# Mutating a minibinder against an Acinetobacter TauD/TfdA-like protein

The surface covered by the binder comprised a short strand of the target, the loops around it and the edges of nearby helices, with hydrophobic side chains lying among polar and charged ones. The target was a TauD/TfdA-like domain-containing protein from Acinetobacter, and the binder was a 63-residue minibinder. All structures and changes in binding reported here were computed, not measured.

Target sequence: MKIKEQIEINGYAFIPKWIPEEKTLNIANFCGEIFSFNNILGYQSIPEVQQLKPKNKSIQPNLYSSHFGLDYFPLHTDLAHWPTPPRYLMLRCIKGCSSVKTHILPFNKILNDLQNLSANRAIFSTRSNNYNNSILLPMTFNTNKNITFYRWDPLFLLPINSVAKDIQAYFKRIEFADQILDFELLNVGDTLIIDNFKNLHGRSEVSSLELSRIIERVYLKKVY

Starting design: MTSQEIVADLLKDIDKSLVEKNDDGIKNKKGDELMFQVFFDNKLFGIYKDKDGKLYPELLEEY

Computed backbone of the complex, before any changes:
Amino acid sequence: MKIKEQIEINGYAFIPKWIPEEKTLNIANFCGEIFSFNNILGYQSIPEVQQLKPKNKSIQPNLYSSHFGLDYFPLHTDLAHWPTPPRYLMLRCIKGCSSVKTHILPFNKILNDLQNLSANRAIFSTRSNNYNNSILLPMTFNTNKNITFYRWDPLFLLPINSVAKDIQAYFKRIEFADQILDFELLNVGDTLIIDNFKNLHGRSEVSSLELSRIIERVYLKKVY
Amino acid sequence: MTSQEIVADLLKDIDKSLVEKNDDGIKNKKGDELMFQVFFDNKLFGIYKDKDGKLYPELLEEY
């Protein structure tokens, strides 16, 4: 089954030990069209291949790792504070460890809960970054009037109405263990492609003994 | 409902004290001050305050 078909059916594709000697950029170009930060003001220094290493918390408030460090990363969608988030992310193991899991929760597993909470009425401000604009973002967004997608991030989305506060409380209180899919990026070349519009994702806690973990991330506009 | 009508409806439930105001003095053709912006449905709406203090959207840009 082609990678695109797996993603359309499941919302993700996991390919263990996928050409482990190959560079991440080459794998990304093989399987999709890379999303580039080059044309986005204030983000032009961000490389297409981002190397993710475990880090202690830092004081840089606009970086995701600065708030969570070695702690688990709660369920979120990537770049939820952008007007239109990137469609896909590819995570590829460069150096893995056995105790760290990548969590995936499909939105379709919680869609009834979101509808019952009136998530289409939730609206957020964003944490400050180098834009400095006060652009508000509803939780829902679409690229087609017939299809609704959801954004969520516990750090970058600040609730500004009562519905949004209820959404925040929902994600703080809900344990999703029996609905969460777990993947280990353990072996070199283990590759996970996630539809960022259809899934929340997160990461389990990193032990201080496992600071050698290296994952590379590429955003994709399109998967072939 | 149109995207503009949806945005107008969302504005009724916003806690305005939690929104950082635009303070650069931009006004629309009616002379109302731009307060903040909403991005929805690939459109950027400016949110303006009329003389009665009511917030309303106007389309600024479509993508």

In the starting model, the binder's first strand (F36 to F40) formed backbone hydrogen bonds with the target's S134 and L136. Its first helix lay against the target's R121, and the following loop covered I160. Throughout, residues numbered up to 63 belong to the binder and higher numbers to the target. Each mutant was made from, and compared with, the best design so far, termed the baseline.

## Q37K/F39W

For the Q37K/F39W mutant, the predicted strength of binding fell. In the strand, K37 kept the backbone bond to L136 but lost glutamine's backbone bond to S134 and its packing on I135. The larger W39 retained phenylalanine's contacts and reached L137, while V38 left P138. The added aromatic surface apparently did not offset a looser strand pairing.

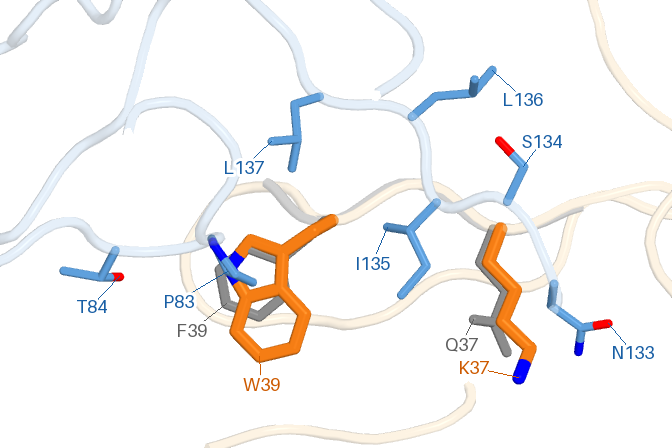
Q37K/F39W beside target P83 and S134 to L137, with old side chains in gray, new ones in orange and target residues in blue. Throughout, dashed lines are the polar contacts of just the one model drawn; only those that persist from model to model count as bonds in the text.

## V38M/F40V

Against V38M/F40V, the baseline was predicted to remain the better binder. M38 kept valine's contacts with I123 and L136 but not P138, which V40 still touched. Elsewhere, L10 gained I123, while D13 lost N161 and Q37 lost I135. A longer side chain beside a smaller one may have seated the strand less well.

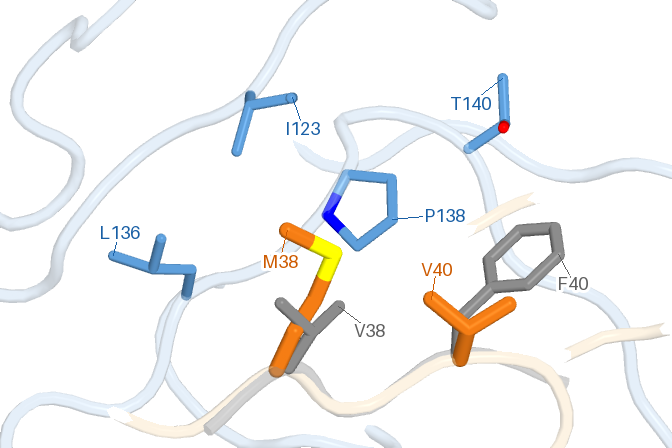
V38M/F40V with target I123, L136 and P138.

## D41K

The predicted affinity of D41K was severely compromised. D41, in the loop after the strand, had only grazed N142, yet with lysine no reliable complex could be modelled. That faint contact does not explain the result, although repulsion from the target's nearby K145 is a possibility.

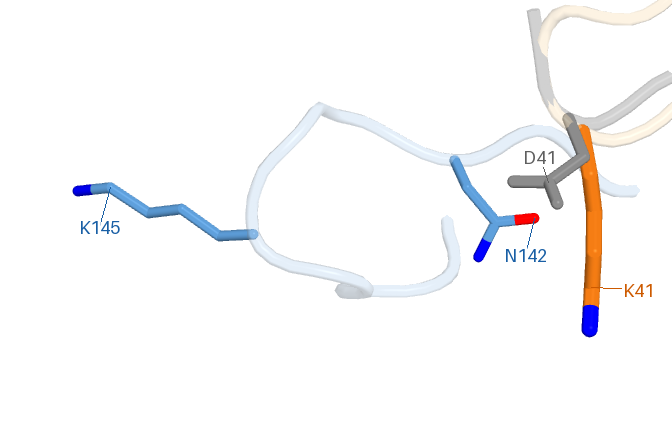
D41K with target N142 and K145.

## D23K

Between D23K and the baseline, the predicted advantage went to the mutant. Neither residue at this loop position held a steady contact with the target, and D13 lost its packing on N161, so the contacts offer no explanation. D23K was carried forward. In the new baseline, D13 formed a salt bridge with R121 and E20 a hydrogen bond with S128.

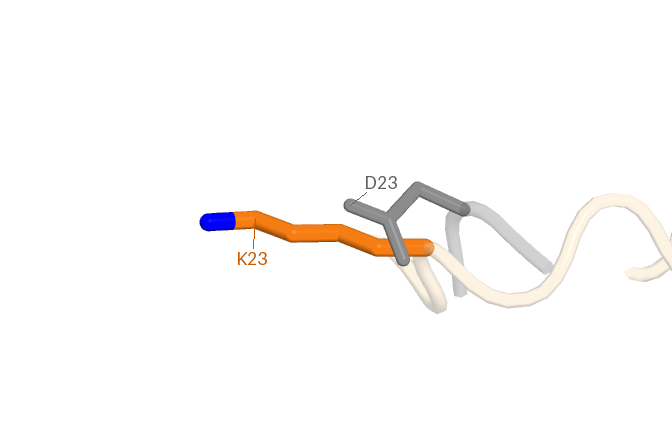
D23K, with no target residue close enough to be drawn.

## V19Y/E20F

Following V19Y/E20F, the binder was expected to bind less tightly. In the loop, V19 had packed on L136 and I160, whereas Y19 found no stable contact. F20 rested on S134 without glutamate's hydrogen bonds to S128 and S134, and I14 left I123. A new D15 salt bridge to K165 and L44 packing on I135 seemingly could not compensate.

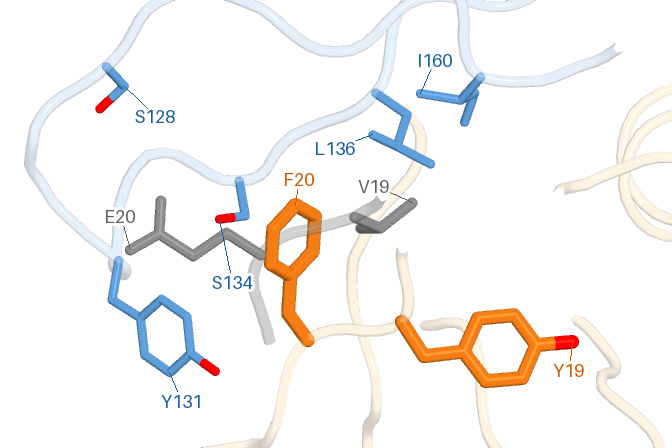
V19Y/E20F with target S128, S134, L136 and I160.

## L10F/V19L

For L10F/V19L, computed binding weakened sharply. F10, in the helix, added I123 to leucine's contacts with R121 and P138, but I14 lost I123 and L19 lost both of valine's partners. D13 gained contacts with N161 and S162, and D15 with K165. Both larger replacements at position 19 had disengaged, suggesting a space suited to valine, although neither was tested alone.

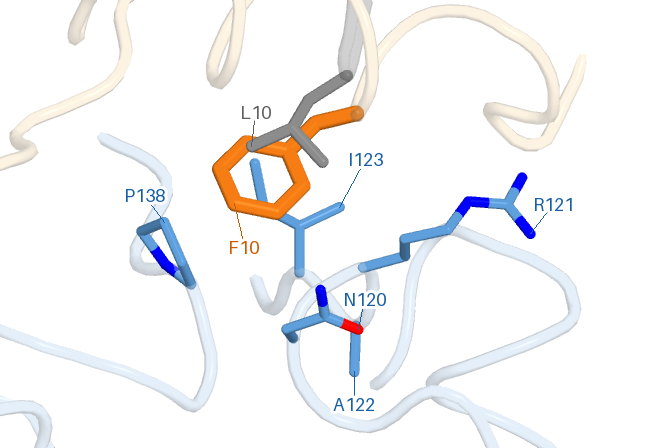
L10F with target R121, I123 and P138.

## D9W/N42S

The baseline was predicted to outperform D9W/N42S. In the helix, D9 had held R121 through a salt bridge and a backbone hydrogen bond, whereas W9 merely packed against it. The loop residue N42 had brushed T84 and N142, and serine brushed only N142. Loss of the charge pair was the likelier cause.

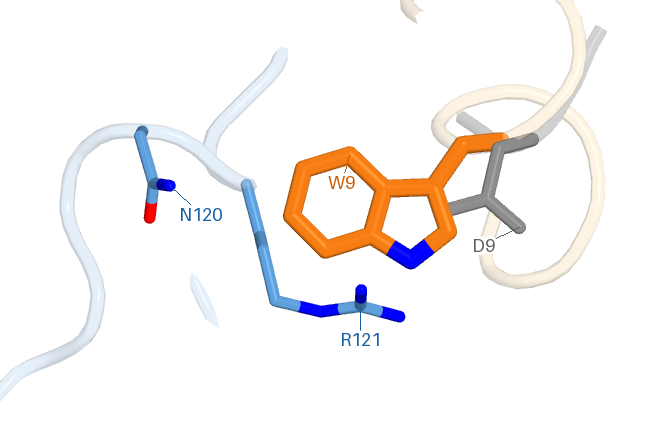
D9W with target N120 and R121.

## Q37Y/F40I

Modelled affinity for Q37Y/F40I was greatly reduced. Y37 preserved glutamine's backbone bonds and I135 packing, and I40 still met P138. However, V38 lost P138, and D13 gave up its R121 salt bridge while gaining packing on N161. The mutations may have shifted the binder, but their own contacts do not account for so large a decline.

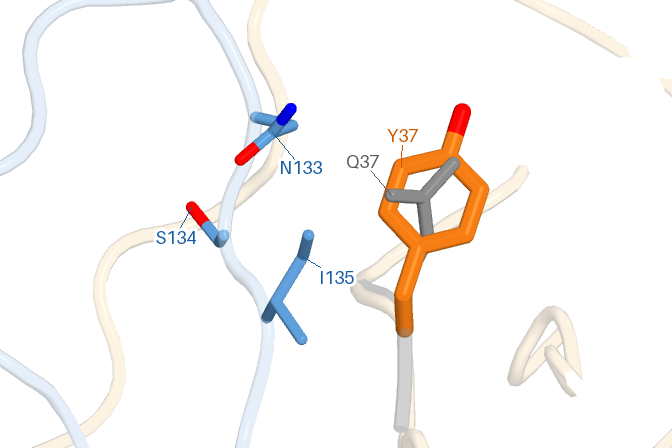
Q37Y with target N133, S134 and I135.

## E20I/D41S

In the comparison with E20I/D41S, the predictions favored the baseline. I20 kept the backbone bond to S134, but its hydrocarbon side chain could not hydrogen-bond to S128, and V19 slipped off I160. S41, like aspartate, scarcely reached N142. The result was consistent with a polar preference at position 20, without isolating it.

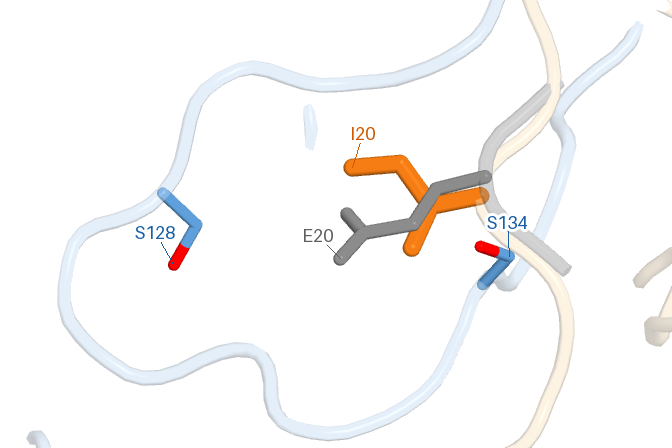
E20I with target S128 and S134.

## I14R

After I14R, the binder was expected to bind far less tightly. This loop isoleucine had packed on I123 and I160, and the mutant yielded no dependable bound structure. A long, charged side chain was probably ill suited to that hydrophobic patch, where it would be costly to bury.

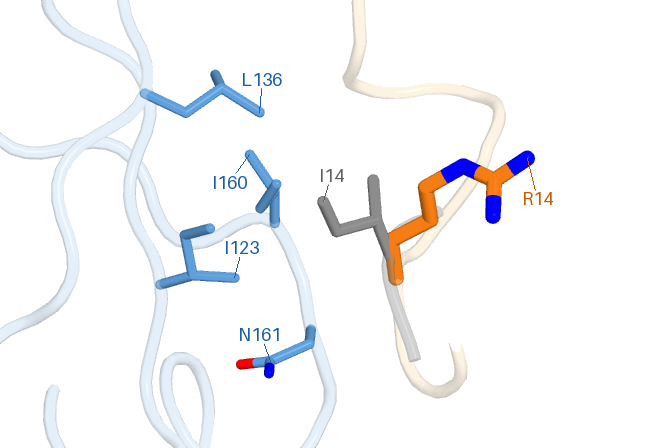
I14R with target I123, L136 and I160.

## F40M

With F40M, predicted binding strength declined. Methionine still packed on P138, but V38 lost P138 and I14 lost I123, while N22 gained a hydrogen bond to S134. This single mutation suggested that a flat aromatic ring suits the proline better than a flexible chain does, in keeping with the earlier valine and isoleucine mutants.

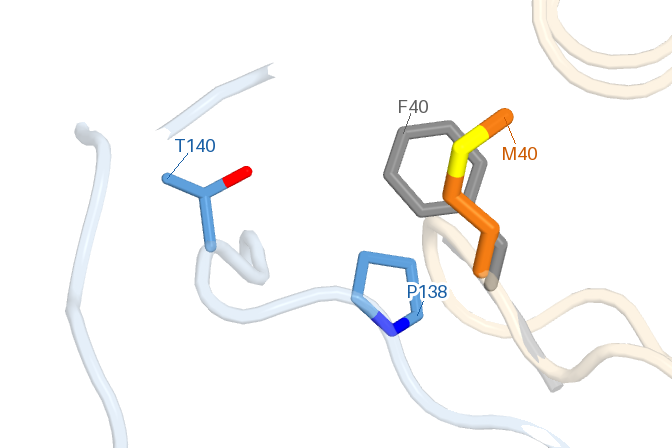
F40M with target P138 and T140.

## D13N

Set against D13N, the baseline was again the better predicted binder. The helix residue D13 had formed a salt bridge with R121, whereas asparagine only skimmed R121, I160 and N161. Because the two side chains are similar in size, the negative charge was probably what mattered.

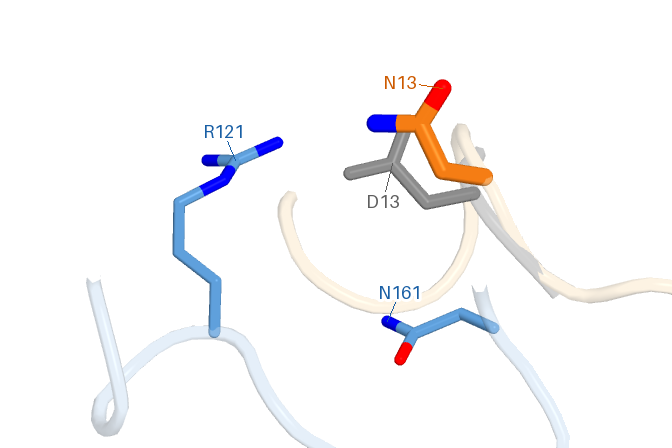
D13N with target R121 and N161.

## K16E/E20Q

The computed affinity of K16E/E20Q was improved. Loop position 16 had no lasting target contact with either residue. Q20 retained the backbone bond to S134 and hydrogen-bonded to N133 in place of S128. An amide, which both donates and accepts hydrogen bonds, may suit this polar loop, but the two mutations could not be credited separately. Both entered the baseline.

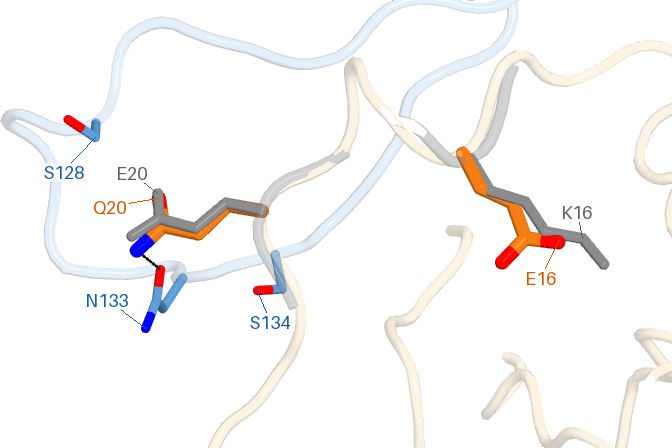
K16E/E20Q with target S128, N133 and S134.

## Q20N

Q20N and the baseline were roughly tied in predicted binding. The shorter asparagine lost the bonds to N133 and S134, keeping only a marginal contact with S134. Those bonds therefore appeared to contribute little. The baseline kept Q20.

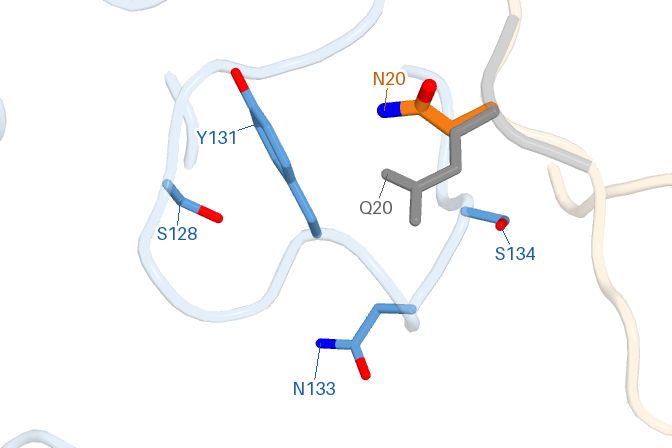
Q20N with target S128, N133 and S134.

## Q20E/F40K

Following Q20E/F40K, binding was expected to be much weaker. E20 lost glutamine's hydrogen bonds, and K40 abandoned P138. D9 and L10 also left R121, and V38 left I123, although D13, L34 and F39 picked up contacts with N161, N133 and L137, respectively. Since earlier baselines had tolerated E20, the charge replacing the ring at position 40 was the stronger suspect.

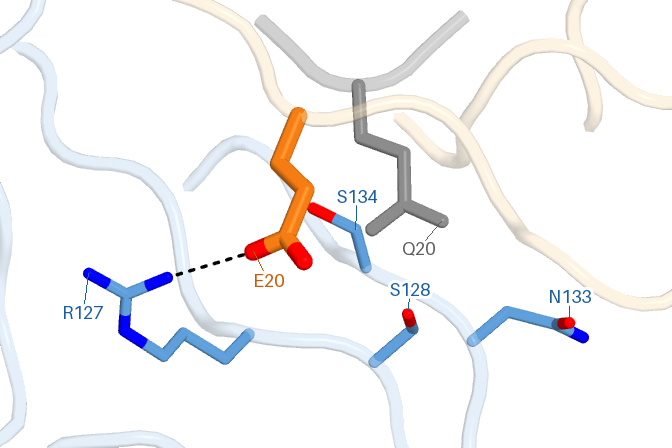
Q20E with target R127, S128, N133 and S134.

## V38A/E61K

For V38A/E61K, the predicted strength of binding grew. A38 kept only L136 of valine's partners, releasing I123 and P138, and position 61, in the third strand, remained without steady target contact. L10 gained I123 as I14 lost it, Q20 bonded to the S128 backbone, and D24 bonded to N133. Q37 lost S134 and I135. The smaller side chain may have let the binder settle differently, though an effect of K61 could not be excluded. Both mutations were retained.

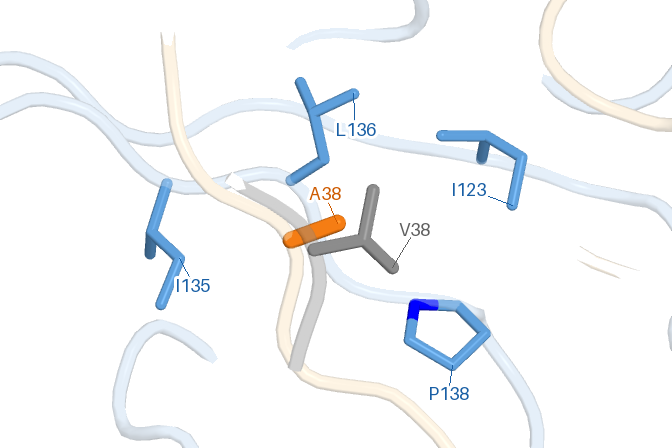
V38A with target I123, L136 and P138.

## The final design

The best design overall carried K16E/E20Q/D23K/V38A/E61K. It was predicted to bind far better than the starting design, with a confidently modelled interface.

Final design: MTSQEIVADLLKDIDESLVQKNKDGIKNKKGDELMFQAFFDNKLFGIYKDKDGKLYPELLKEY

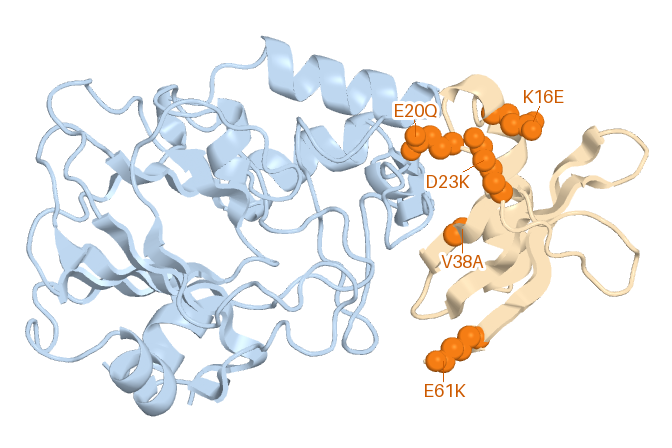
The final complex, with the target in pale blue, the binder in pale orange and side chains that differ from the start as orange spheres.

## What the predictions favor on this target

The predictions favored a binder strand paired through Q37 and F39 with the backbone of the target's L136, with phenylalanines at 39 and 40 covering P83 and P138. Alanine sufficed at 38, at least alongside K61. The patch formed by the target's I123, L136 and I160 was best served by aliphatic residues: L10, I14 and V19. Aspartates at 9 and 13 were preferred near the target's R121, and a polar residue, either glutamine or asparagine, suited position 20.

The changes to avoid were positive charge at 14 or 41, a neutral amide at 13 and loss of the ring at 40. Bulk at 19 and hydrophobic residues at 20 also appeared unfavorable, though only in double mutants. Every predicted gain included a charge reversal at a position without steady target contact (16, 23 or 61), so such positions merit testing even where contacts cannot explain their effect.